Binding the strands and adjoining loop of a single-stranded DNA-binding protein

This site offered a binder two kinds of chemistry: strands where nonpolar and aromatic side chains lay beside charged ones, and a loop with hydrogen-bonding backbone groups. The problem was to cover the nonpolar surface without stranding polar groups. The target was a single-stranded DNA-binding protein from Trichomonascaceae, or possibly one domain of it, and the binder an 83-residue miniprotein.

Target: MLKTFARSFSSTSKRADLAKFTAIGRIGSDIEISTSKNNVQYVRYPLAVQTTKSETSWFNITVFDERAIDFMSQYLNRGSTVYVEADASMSNYTSTAGENRHSLQLVQSTISPIIYRNKREDVEGEANAEA

Starting binder: SRAERVRRMERFIARQRRQARREGGPSPAALLAFRILELAAEGERFTPPFKRIIRRIIRELERRNTPASRNLAAALRRVLREQ

All structures and outcomes here were computed, and none was measured in an assay. Each mutant was made from, and compared with, the best design so far, called the parent sequence.

1. R35Q+E42Q was computed to be negative for binding. In the binder's second helix, Arg35 had grazed target Ile24 and Thr51, whereas Gln35 rested against Ile24. Position 42 had no lasting contact either way. These contacts did not explain the loss, and both mutations were dropped.

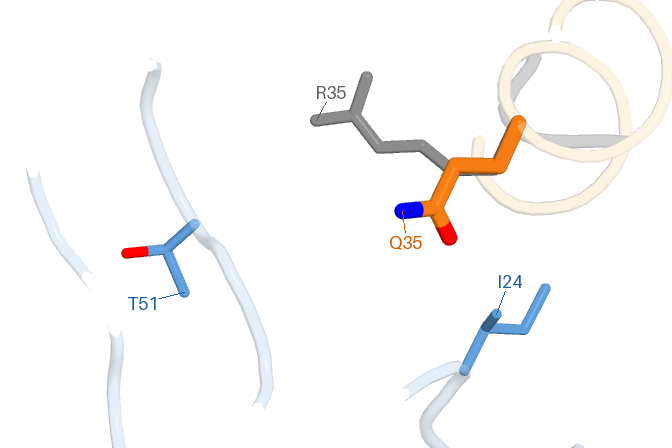
R35Q beside target Ile24 and Thr51, with the old side chain gray, the new one orange and target residues blue. In every panel, a dashed line is a polar contact in that particular model; some don't hold up in repeat predictions, and the text doesn't count them.

2. F50G+R64A tightened the binder's predicted hold and became the parent sequence. Phe50, in the third helix, had lain against target Tyr83 and Ile114, its backbone hydrogen-bonding to Ser112. Gly50 only brushed target Pro113 and Ile114, while position 64 stayed off the interface. Binder Ile36 and Arg45 gained contact with target Ile24 and Tyr116, respectively. Removing the ring may have let the binder settle differently, though neither mutation was tested alone.

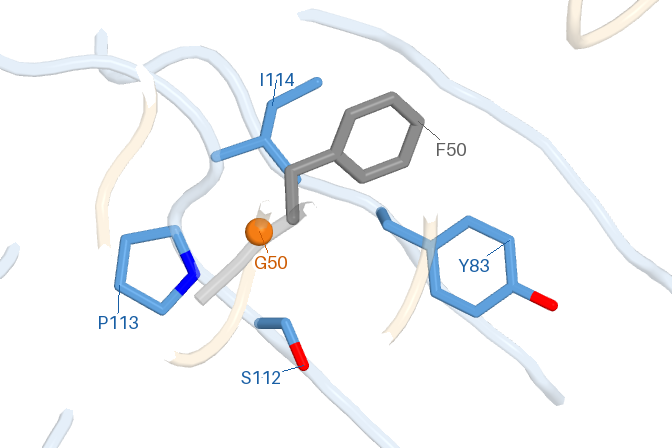
F50G with target Tyr83, Ser112, Pro113 and Ile114.

3. The L32Y+R45S mutant was predicted to be a weaker binder than its parent. In the second helix, Tyr32 kept leucine's contacts with target Thr22, Ile24 and Tyr83 and added hydrogen bonds to Thr22 and Ala23. In the following binder loop, however, Ser45 lost arginine's backbone hydrogen bond and packing with target Tyr116. That loss may have outweighed the new bonds, or the tyrosine hydroxyl may have been costly to bury.

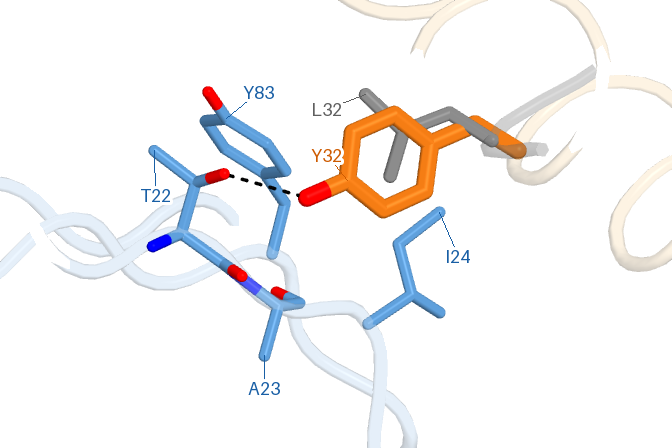
L32Y with target Thr22, Ala23, Ile24 and Tyr83.

4. The modelled outcome of L39A+G50A was a large loss. Leu39, in the second helix, had covered target Ile115, and Gly50 had skimmed the target loop. The mutant could not be placed reliably, so its contacts were unknown. Shortening the leucine could have uncovered nonpolar surface, or adding a methyl at 50 could have disturbed the fit.

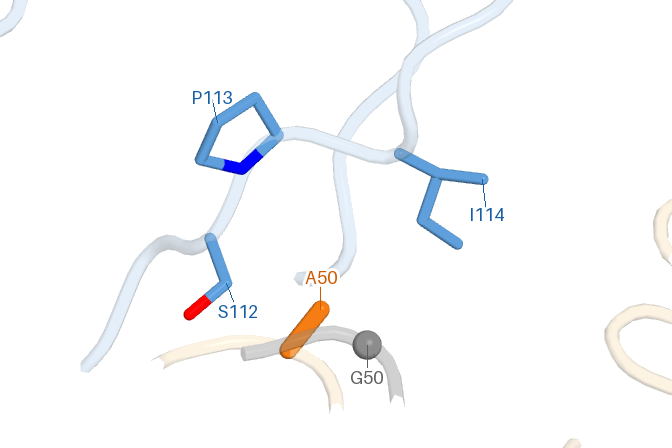
G50A near target Ser112, Pro113 and Ile114.

5. T47V+G50Q was expected to weaken binding greatly. Again, no trustworthy arrangement emerged. Binder loop residue Thr47 had hydrogen-bonded to the backbone of target Pro113 and Ile114 while nestling against Ile114, Ile115 and Tyr116. Valine has a similar shape but no hydroxyl, a plausible cost that could not be separated from the effect of Gln50.

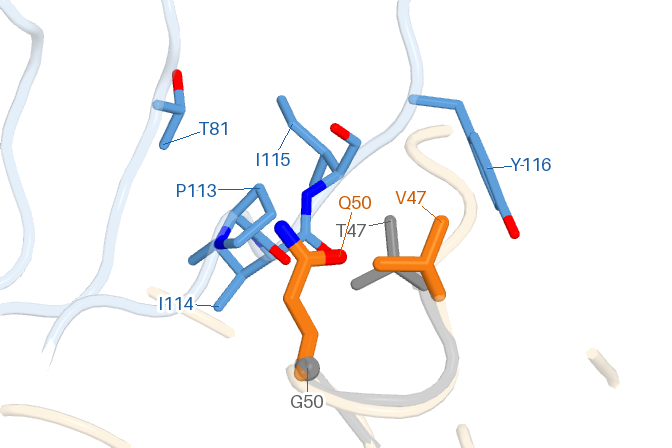
T47V+G50Q laid onto the parent's pose, with target Thr81 and Pro113 through Tyr116.

6. R35F+I53L came out negative for predicted binding. Phe35 still touched target Ile24 and removed a positive charge from near target Arg26, but binder Ile36 lost its own contact with Ile24. In the third helix, Leu53 met target Tyr83 as isoleucine had. Relieving an apparent repulsion was not enough to improve this mutant.

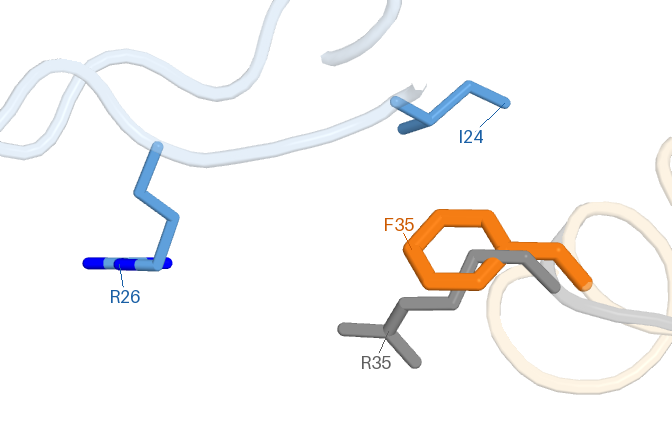
R35F beside target Ile24 and Arg26.

7. P49N+G50F loosened the computed hold on the target. Asn49 formed a hydrogen bond to target Ser112, which proline had only grazed, and the restored Phe50 again met target Tyr83 and Ile114. Meanwhile, binder Ile36 left target Ile24, and binder Arg45 lost its backbone bond to target Tyr116. This partly reversed the changes in mutant 2, suggesting that local contacts here came at the expense of others.

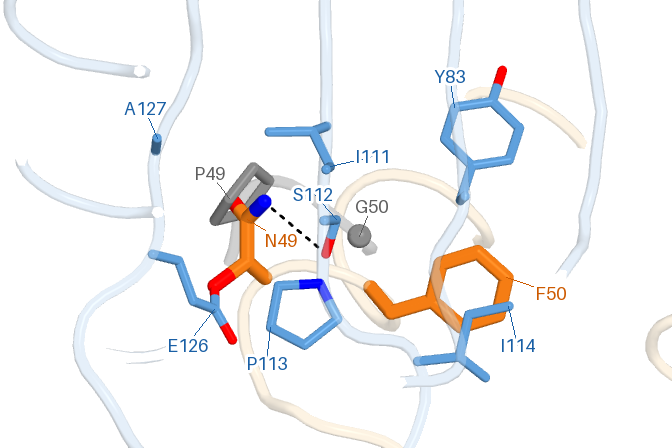
P49N+G50F with target residues including Tyr83, Ser112, Pro113 and Ile114.

8. The F46Y+R56H mutant was probably a far weaker binder, by the prediction. Arg56, in the third helix, had made a hydrogen bond to target Tyr83 and a salt bridge with Glu85. Histidine, shorter and mostly neutral, kept neither. In the binder loop, Tyr46 touched target Ile114 where phenylalanine had touched Ile115. The lost polar bonds were a likely cause, although the shifted ring may have contributed.

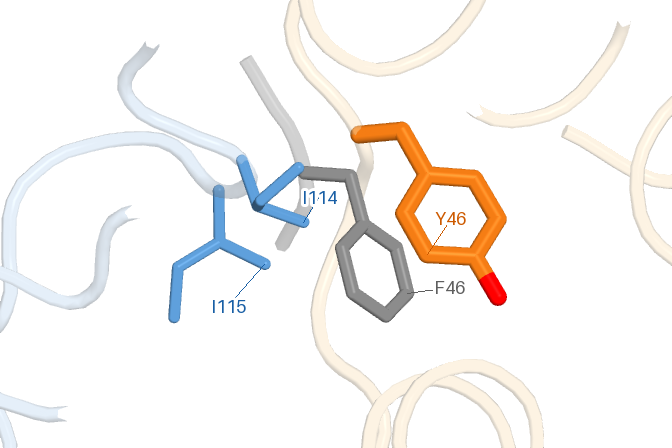
F46Y beside target Ile114 and Ile115.

9. For L39E+F46L, the predicted result was a large loss of engagement. Glu39 gained a salt bridge with target Arg26 but remained against Ile115, putting a carboxylate beside nonpolar surface. Leu46 shifted from target Ile115 to Ile114, as Tyr46 had. Poorer nonpolar cover of Ile115 could account for the result.

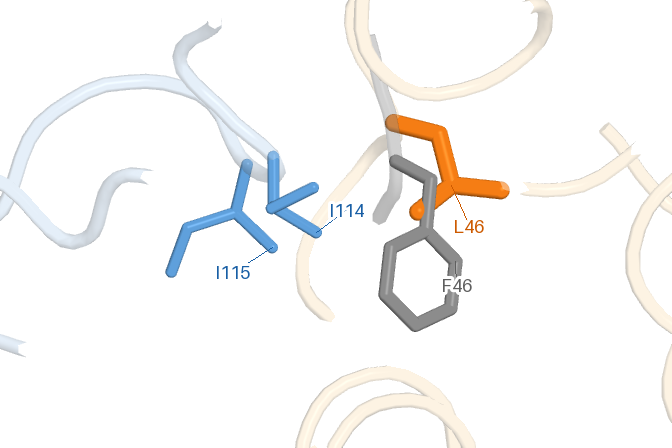
F46L beside target Ile114 and Ile115.

10. R5K+R45E left expected binding about as it was, and the parent sequence stayed. Position 5, in the first helix, made no sustained contact. Despite the charge reversal, Glu45 retained the backbone bond and packing with target Tyr116, and binder Glu44 gained a salt bridge with target Arg120. Taken with Ser45, this suggested that side-chain length mattered more than charge at 45.

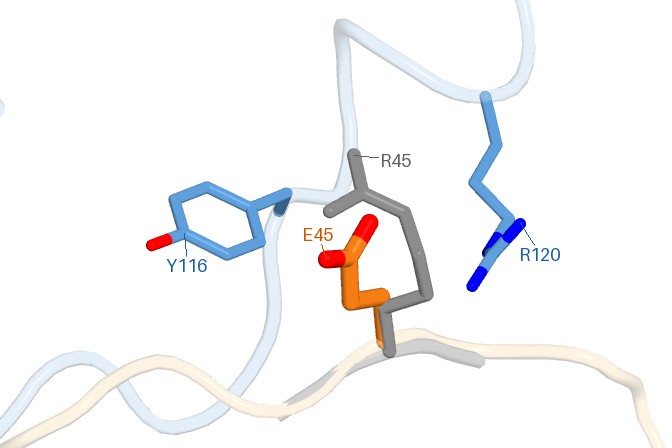
R45E with target Tyr116 and Arg120.

11. R5Y+E44I was computed to be strongly negative for binding. Tyr5 remained clear of the target, and Ile44 touched target Ile115 as glutamate had. Next to it in the binder loop, Arg45 lost its backbone bond to target Tyr116. Isoleucine branches close to the backbone and may have distorted the loop, though an indirect effect of Tyr5 was also possible.

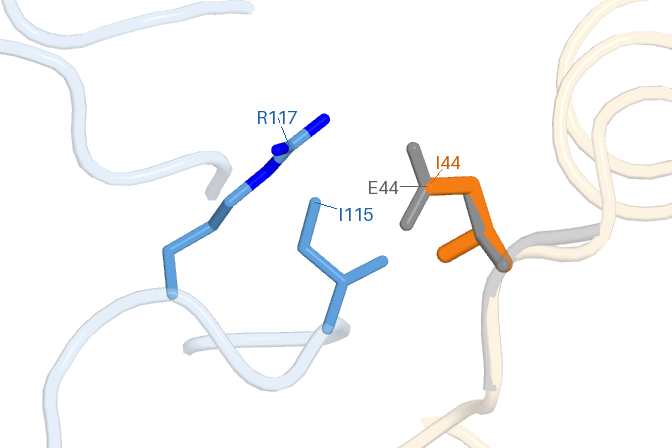
E44I near target Ile115 and Arg117, with the old binder laid onto the new pose.

12. R35E+R56H made the modelled hold much looser. Glu35 paired with target Arg26 but gave up contact with Ile24, and His56 again failed to engage target Tyr83 and Glu85. Both mutants carrying His56 had thus fallen steeply, which pointed to a need for arginine's reach and charge.

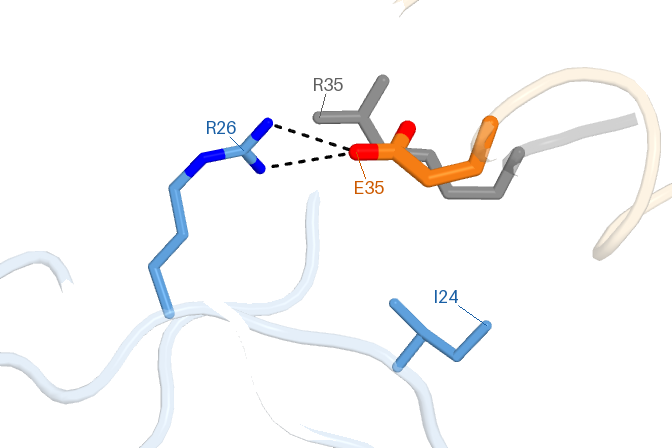
R35E beside target Ile24 and Arg26.

13. The L32F+E44Y mutant was predicted to be the stronger binder and became the parent sequence. Phe32 added target Ala23 to leucine's contacts with Thr22, Ile24 and Tyr83, covering the same residues as Tyr32 without a hydroxyl. Tyr44 kept target Ile115 and also reached Lys119. Both rings plausibly buried more surface, but their shares of the gain were unknown.

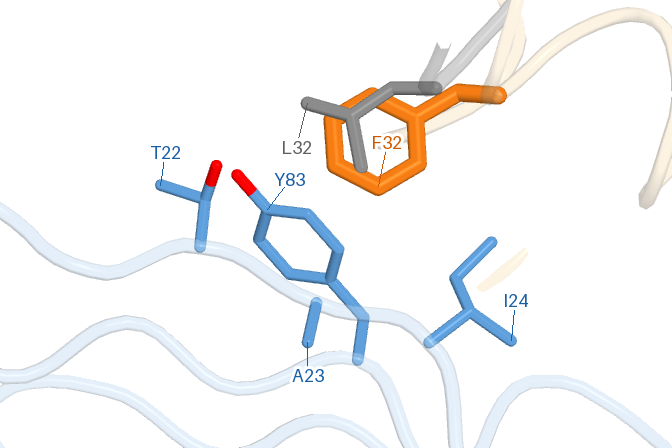
L32F with target Thr22, Ala23, Ile24 and Tyr83.

14. The computed outcome of I53L+A73V was an improvement, and both mutations were carried forward. Leu53 still met target Tyr83, and Val73, in the fourth helix, lay away from the interface. Binder Thr47 gained another hydrogen bond to the backbone of target Ile114. A subtle repacking was possible, but Leu53 had also appeared in the losing mutant 6, so it could not be credited alone.

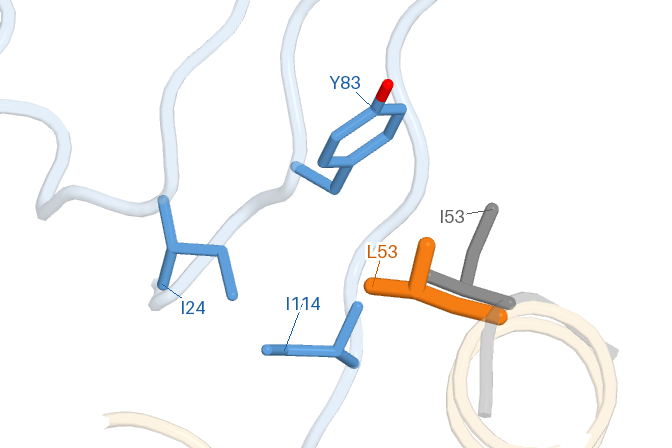
I53L with target Ile24, Tyr83 and Ile114.

15. E42K+G50L was expected to weaken binding sharply. It yielded no dependable complex. In this parent, binder Glu42 formed a salt bridge with target Lys119, so lysine could have turned attraction into repulsion. Leu50 also added bulk where glycine had skimmed target Pro113 and Ile114. Either might have been responsible.

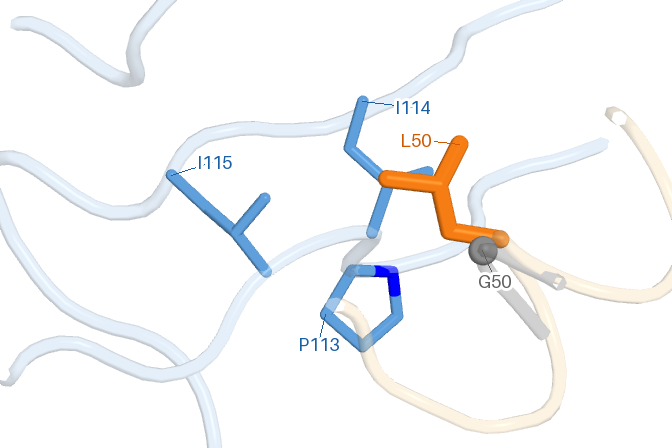
G50L laid onto the parent's pose, with target Pro113, Ile114 and Ile115.

16. R2K+E42D was essentially flat for predicted binding and was not kept. Lys2, in the first helix, stayed near the like charge of target Lys119, as arginine had. The shorter Asp42 lost the salt bridge and only brushed target Lys119 and Glu121, suggesting that this bridge contributed little.

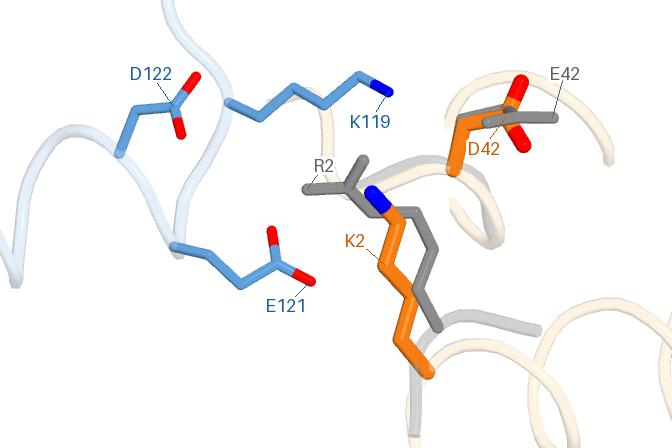
R2K+E42D with target Lys119, Glu121 and Asp122.

The best design was mutant 14, which carried L32F+E44Y+F50G+I53L+R64A+A73V. It had a confidently modelled interface and was predicted to bind far better than the starting binder.

Final binder: SRAERVRRMERFIARQRRQARREGGPSPAALFAFRILELAAEGYRFTPPGKRLIRRIIRELERANTPASRNLVAALRRVLREQ

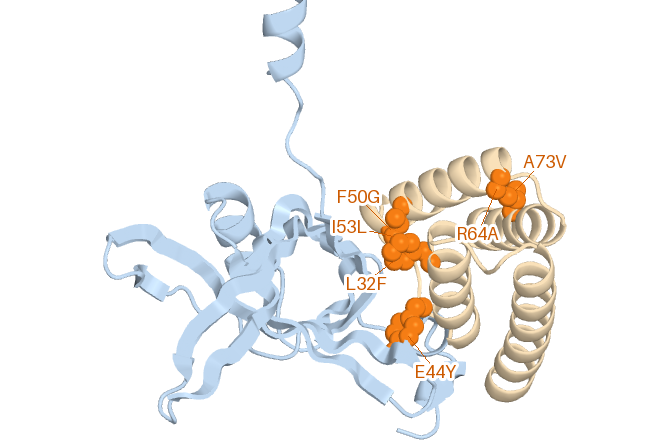
The final complex, with the target pale blue, the binder pale orange and side chains that differ from the start as orange spheres.

On the target's strands, the predictions favored nonpolar cover: binder Phe32 over target Thr22, Ala23, Ile24 and Tyr83, with Ile36 against target Ile24 and Leu53 against target Tyr83. They also favored a long, positive Arg56 reaching target Tyr83 and Glu85, and retaining binder Arg35 beside target Ile24 despite the nearby charge of Arg26.

Along the target loop, they favored backbone hydrogen bonds from binder Thr47 and from a long residue of either charge at 45, with binder Leu39, Tyr44 and Phe46 surrounding target Ile115. Glycine was preferred at 50, although size alone did not explain this, since phenylalanine allowed a credible complex where mutants with smaller residues did not.

Because mutations came in pairs, these preferences remained inferences. The predictions argued against shortening or charging Leu39, replacing Phe46 or Arg56, placing isoleucine at 44, and trading nonpolar cover or bonds to the target loop's backbone for a new polar contact elsewhere.